The target is a ricin-type beta-trefoil lectin domain protein from Acinetobacter.

Target sequence: MPTPMPYPAQTLQQKVKIKTYDGRCVDFSRSNQRSIQTSHCHDGTNQHFIFHPDQSITVQGKCLDVAGKQKHDGAEVIAYTCNGQSNQKWYLDGQRIRSADTGKCLDIYNGKMKMYSCNQNRGQKFSFIAL

Starting nanobody (VHH), numbered sequentially along the chain: QVQLVESGGGLVQAGGSLRLACIASGRTSSIYAMAWFRQAPGKEREFVAAINWSDGTTYYGESVKGRFTISRDNAKNTVYLQMNRLKPEDTAVYFCAATTIRGAWPFLINQYDFWGQGTQVTVSS

All structures and outcomes here are computed rather than measured, with each mutation's effect inferred from a predicted model of the interface.

## Variant 1: positions 55, 57 and 59

Combining p.Asp55Pro, p.Thr57Gln and p.Tyr59Gln in the binder's CDR2 is strongly disfavored by the calculation. In the starting design, Tyr59 hydrogen-bonds to the backbone of target Gly94 and rests against target Phe128. Gln59 loses that bond and only grazes target Leu92 and Phe128. Gln57 sits more closely against target Gly94 and Gln95 than threonine does, while Pro55 makes no lasting contact.

Two more hydrogen bonds disappear, from binder Tyr60 to target Ala130 and from binder Trp105 to target His52. Losing the tyrosine is a plausible cause, but the three mutations cannot be separated. The starting sequence remains the working design.

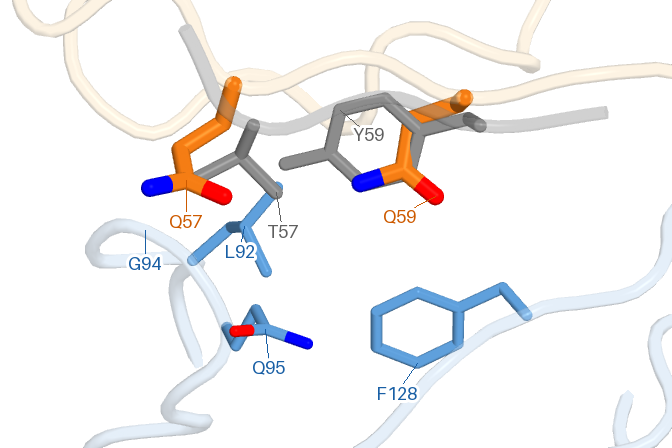
Mutations p.Tyr59Gln and p.Thr57Gln, with old side chains in gray, new ones in orange, and target Leu92, Gly94, Gln95 and Phe128 in blue. These views use one predicted model apiece and draw its polar contacts as dashes; only those that persist from model to model count as bonds in the text.

## Variant 2: leucine at 107

In CDR3, p.Phe107Leu is computed to be highly unfavorable. Binder Phe107 lies among target Gln14, Val16, Phe51 and Phe128, a largely hydrophobic patch with two aromatic rings. With leucine there, the binder can no longer be placed reliably on the target. The smaller side chain probably cannot span the patch as a flat ring does, and Phe107 stays.

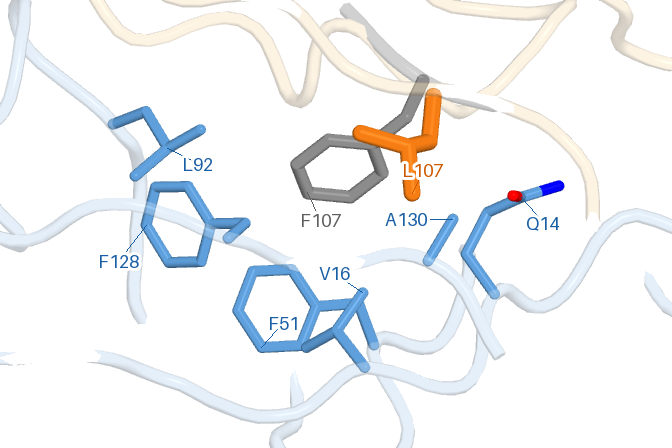
The p.Phe107Leu site among target Gln14, Val16, Phe51, Leu92, Phe128 and Ala130.

## Variant 3: isoleucine at 107

The calculation also strongly disfavors p.Phe107Ile, which is dropped. Again there is no trustworthy complex from which to read new contacts. Isoleucine branches closer to the backbone than leucine, yet neither can stand in for the ring, which suggests that hydrophobicity alone is not enough beside target Phe51 and Phe128.

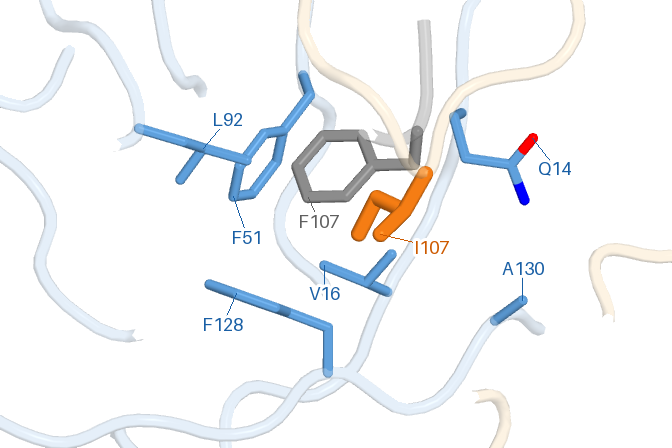
Mutation p.Phe107Ile, shown with target Gln14, Val16, Phe51, Leu92, Phe128 and Ala130.

## Variant 4: leucine at 105

Another CDR3 mutation, p.Trp105Leu, is computed to be very unfavorable. Binder Trp105 touches target Phe51, Gln55, Ile57, Trp90, Tyr91 and Leu92, and hydrogen-bonds to the backbone of target His52. The leucine variant yields no dependable binding arrangement. Leucine may be the wrong shape for this site, though there are no new contacts to confirm that. The working design is unchanged.

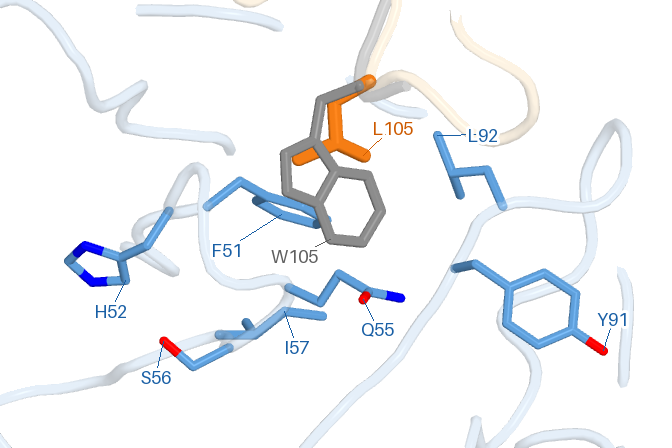
The p.Trp105Leu variant laid onto the earlier design's pose, near target Phe51, His52, Gln55, Ile57, Tyr91 and Leu92.

## Variant 5: tryptophan at 103

Introducing p.Gly103Trp in CDR3 is favored by the calculation. Glycine, which has no side chain, only brushes target Tyr91, whereas tryptophan lies across target Tyr91, Leu92 and Asp93. The gain likely comes from covering a stretch of target strand that glycine leaves mostly open. Trp103 joins the working design.

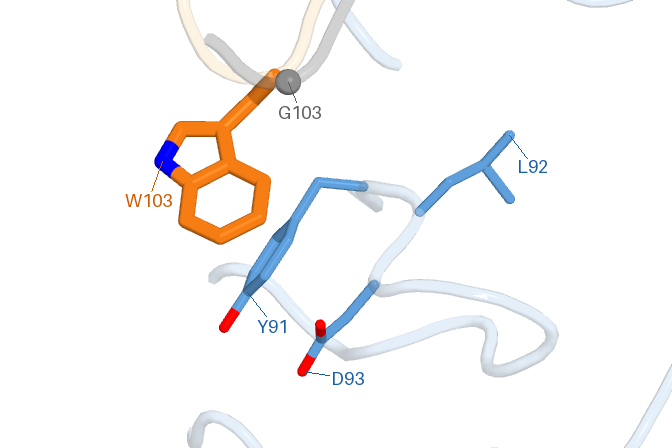
Mutation p.Gly103Trp beside target Tyr91, Leu92 and Asp93.

## Variant 6: proline at 114

At the end of CDR3, p.Phe114Pro is computed to be roughly neutral. Neither residue makes a persistent contact with the target. Elsewhere, binder Tyr59 loses its hydrogen bond to target Gly94, and binder Trp103 comes off target Leu92 and Asp93, with no clear net cost. The working design keeps Phe114.

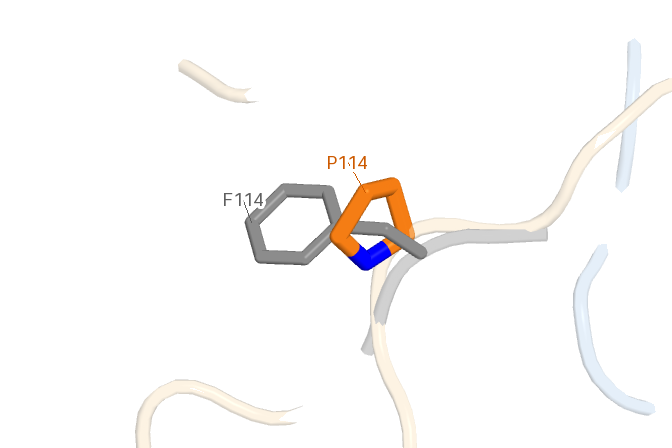
The p.Phe114Pro site, with no target residue close enough to be drawn.

## Variant 7: phenylalanine at 105

The calculation favors p.Trp105Phe. Phenylalanine retains the contacts with target Phe51, Gln55, Ile57, Trp90, Tyr91 and Leu92, although it has no donor for the hydrogen bond to target His52. Nearby, binder Leu108 gains contact with target Phe51, and binder Pro106 loses contact with target Leu92.

That hydrogen bond therefore looks dispensable, and the more compact ring may let the loop settle better. Phe105 is carried forward alongside Trp103.

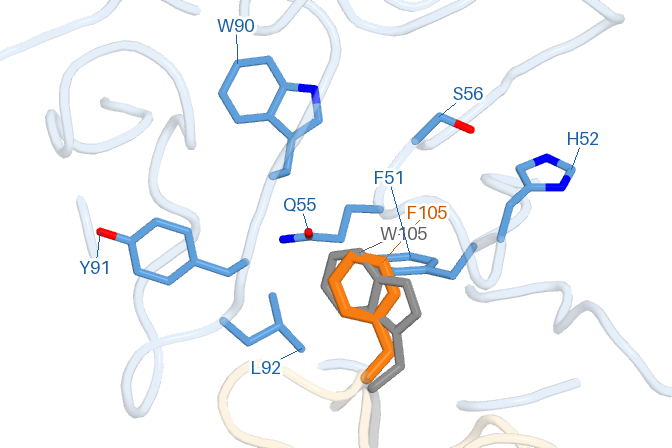
Mutation p.Trp105Phe among target Phe51, His52, Gln55, Trp90, Tyr91 and Leu92.

## Variant 8: serine at 57

Back in CDR2, p.Thr57Ser is computed to be unfavorable. Serine keeps threonine's hydroxyl but lacks its methyl group, and both residues sit against target Gly94. The only contact lost is elsewhere, between binder framework residue Glu44 and target Gln10, so the local contacts do not explain the result. Thr57 stays.

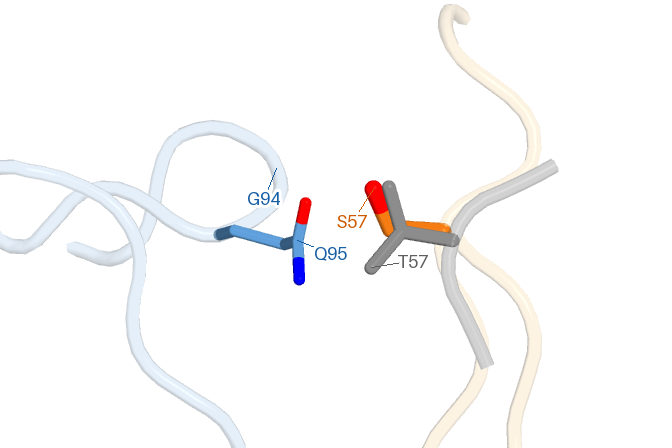
Mutation p.Thr57Ser next to target Gly94 and Gln95.

## Variant 9: positions 103, 108 and 110

Together, the CDR3 mutations p.Trp103Gly, p.Leu108Ile and p.Asn110Ser are disfavored by the calculation. Gly103 gives up the ring's firm contact with target Tyr91. Ile108 still meets target Phe51, His52 and Pro53, but lacks leucine's reach to Gln13 and Gln14. Asn110 rests on target Tyr7, Leu12 and Pro53, while the shorter serine only skims the last two.

Binder Tyr32 gains a hydrogen bond to the backbone of target Leu92, and binder Pro106 regains contact with that residue. These gains apparently do not offset the thinner packing, though no single mutation can be blamed. None is kept.

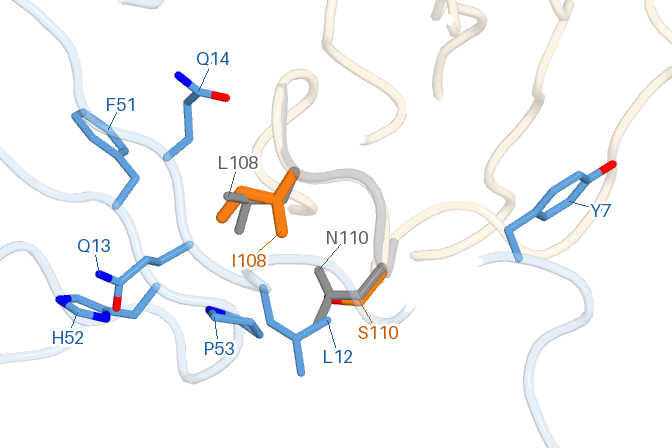
Mutations p.Leu108Ile and p.Asn110Ser with target Tyr7, Leu12, Gln13, Gln14, Phe51, His52 and Pro53.

## Variant 10: alanine at 111

The single CDR3 mutation p.Gln111Ala is computed to be strongly unfavorable. Gln111 makes only glancing contact with target Pro53, and alanine makes none that persists. Binder Glu44 loses contact with target Gln10, while binder Pro106 picks up target Leu92.

Such small changes do not account for so large an effect. Glutamine might help hold the loop in shape, but that is a guess. The working design retains it.

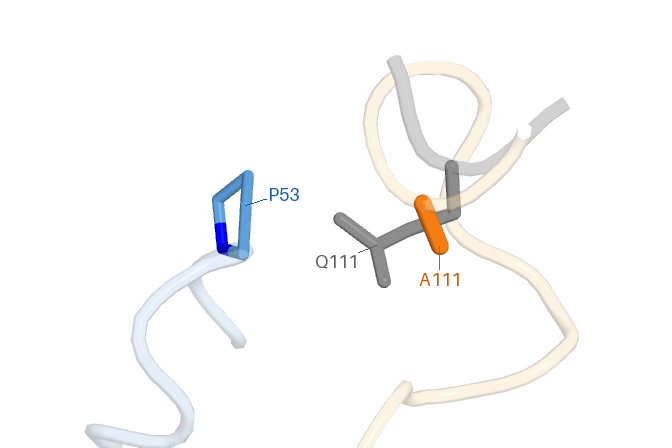
Mutation p.Gln111Ala near target Pro53.

## Variant 11: proline at 114, with Phe105

Repeated on the working design that now carries Phe105, p.Phe114Pro is neither favored nor disfavored by the calculation. Position 114 again stays clear of the target, and the only new contact is between binder Pro106 and target Leu92. Proline seems tolerated in both backgrounds, but it is not adopted.

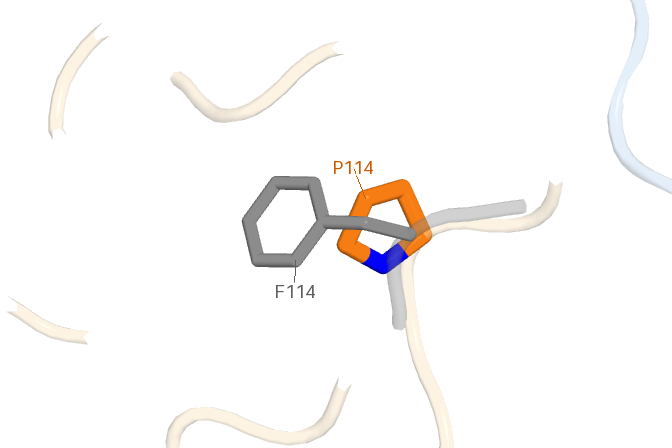
Mutation p.Phe114Pro, with no target residue near enough to show.

## Variant 12: positions 103, 105 and 110

The combination of p.Trp103Phe, p.Phe105Asn and p.Asn110Ser is computed to be favorable. Phe103 contacts target Tyr91 and Asp93, where Trp103 at this stage contacts only Tyr91. The small, polar Asn105 keeps just target Phe51 and Leu92 from the ring's broad footprint, and Ser110 hardly reaches target Pro53.

The binder also shifts on the target. Its Glu44 gains contacts with target Pro8 and Ala9 and a hydrogen bond to the backbone of target Thr11. Binder Asp55 is no longer close to target Asp93, which may relieve repulsion between their negative charges. In exchange, binder Leu108 leaves target Pro53, and binder Ile109 leaves target Tyr7.

The benefit may come from this overall reseating, and no one mutation can take the credit. Indeed, p.Asn110Ser is also part of the disfavored variant 9. All three mutations enter the working design.

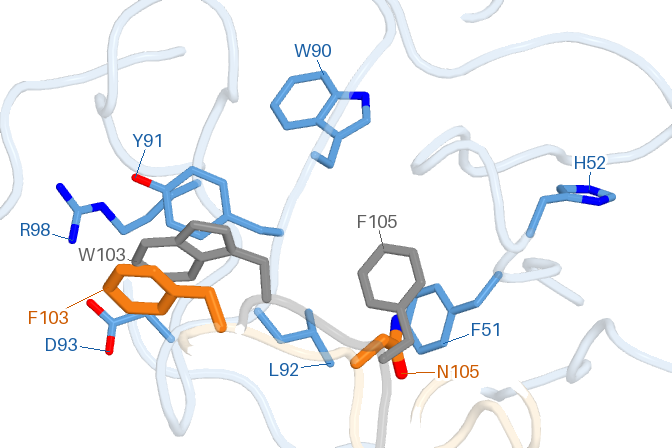
Mutations p.Phe105Asn and p.Trp103Phe with target Phe51, His52, Trp90, Tyr91, Leu92, Asp93 and Arg98.

## Variant 13: positions 52, 107 and 109

Adding p.Asn52His in CDR2 with p.Phe107His and p.Ile109Glu in CDR3 is heavily disfavored by the calculation. In the working design, Phe107 is surrounded by target Gln14, Val16, Phe51, Leu92, Phe128 and Ala130. Binder Ile109 leans on target Gln10 and Leu12, and binder Asn52 just reaches target Gly94.

The variant's placement is too uncertain to give contacts. A polar histidine in the hydrophobic patch and a charged glutamate beside target Leu12 could each be costly. The set is discarded.

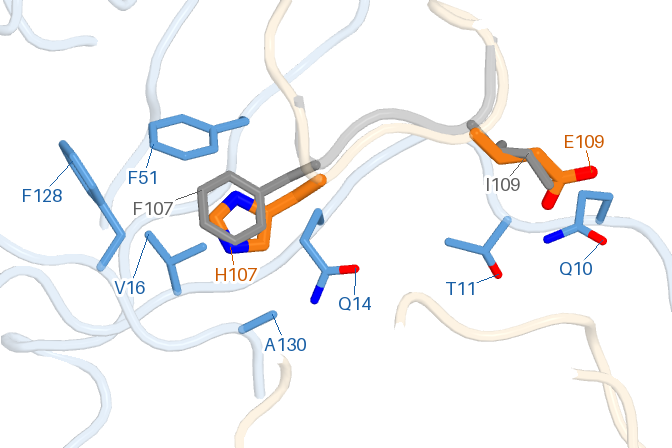
Mutations p.Phe107His and p.Ile109Glu laid onto the earlier design's pose, with target Gln10, Thr11, Gln14, Val16, Phe51, Phe128 and Ala130.

## Variant 14: histidine at 52

On its own, p.Asn52His is computed to make essentially no difference. Histidine sits more fully against target Gly94 than asparagine does, without any evident benefit. This points toward the mutations at 107, 109 or both as the trouble in the previous variant. The working design keeps Asn52.

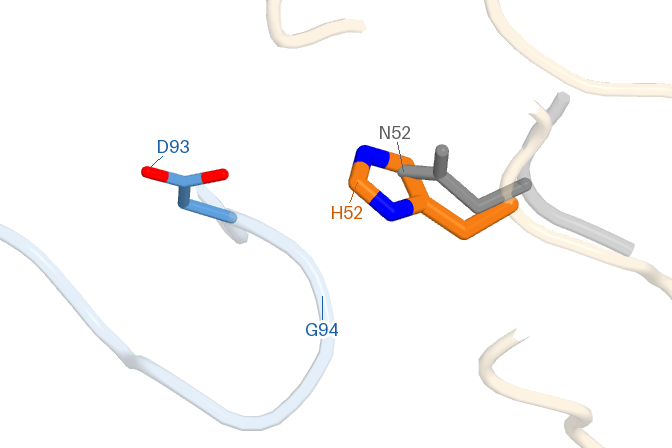
Mutation p.Asn52His beside target Asp93 and Gly94.

## Variant 15: positions 103, 108 and 110

The CDR3 set p.Phe103Met, p.Leu108Gln and p.Ser110Lys is computed to be highly unfavorable and is not kept. No reliable complex emerges, so only the old contacts offer clues. Flexible methionine replaces the ring against target Tyr91 and Asp93. Polar glutamine replaces the leucine against target Gln13, Gln14 and Phe51, and a long, charged lysine replaces the serine near target Pro53. Any of these could disturb the fit.

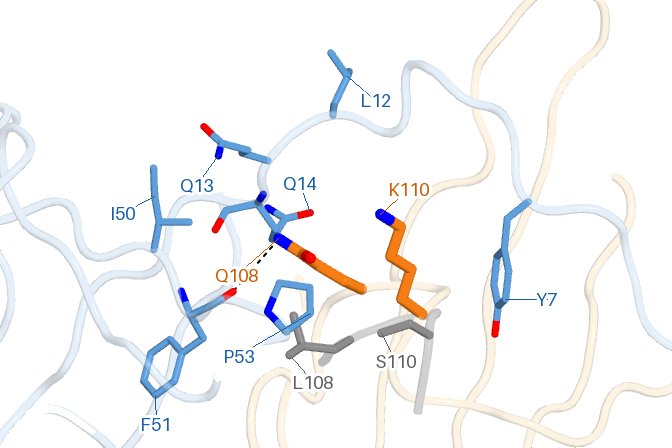
Mutations p.Leu108Gln and p.Ser110Lys with target Tyr7, Leu12, Gln13, Gln14, Ile50, Phe51 and Pro53.

## The resulting design

The best design overall is variant 12, which the calculation strongly favors over the start and whose interface is predicted with confidence. Its net mutations are p.Gly103Phe, p.Trp105Asn and p.Asn110Ser.

Final sequence: QVQLVESGGGLVQAGGSLRLACIASGRTSSIYAMAWFRQAPGKEREFVAAINWSDGTTYYGESVKGRFTISRDNAKNTVYLQMNRLKPEDTAVYFCAATTIRFANPFLISQYDFWGQGTQVTVSS

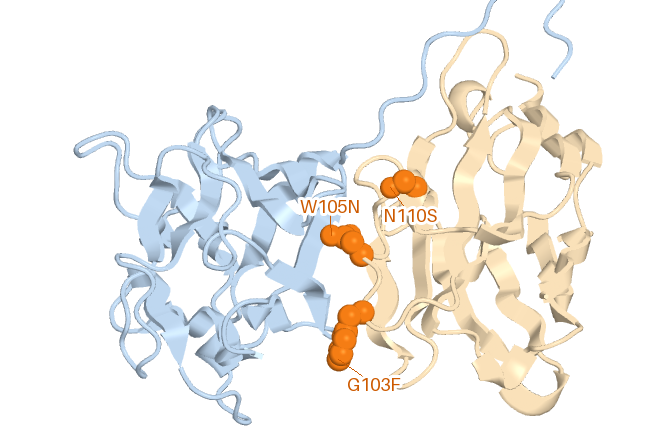
The whole final complex, with the target in pale blue, the binder in pale orange, and side chains that differ from the start as orange spheres.

## What the predictions favor against this target

The predictions favor a CDR3 that covers the hydrophobic surface around target Val16, Phe51, Leu92 and Phe128. The clearest preference is for phenylalanine at binder position 107. An aromatic side chain at 103 extends the coverage to target Tyr91, while binder Pro106, Leu108 and Ile109 add nonpolar packing. Position 105 follows no simple rule: phenylalanine is preferred to tryptophan, leucine is strongly disfavored, and asparagine is supported only in combination with Phe103 and Ser110.

Outside CDR3, the modelled interface includes hydrogen bonds from binder Tyr59 to the backbone of target Gly94, from binder Glu44 and Arg45 to target Thr11 and Gln10 respectively, and from the backbones of binder Tyr60 and Glu62 to target Ala130. None of these positions is tested alone. Histidine at 52 and proline at 114 in the binder make little difference.

The predictions argue against leucine or isoleucine at binder position 107 and, on weaker evidence from combined mutations, against polar or charged replacements at 107 to 109 or the loss of Tyr59. They also favor keeping binder Thr57 and Gln111, where shorter side chains are computed to be unfavorable even though both residues have little contact with the target.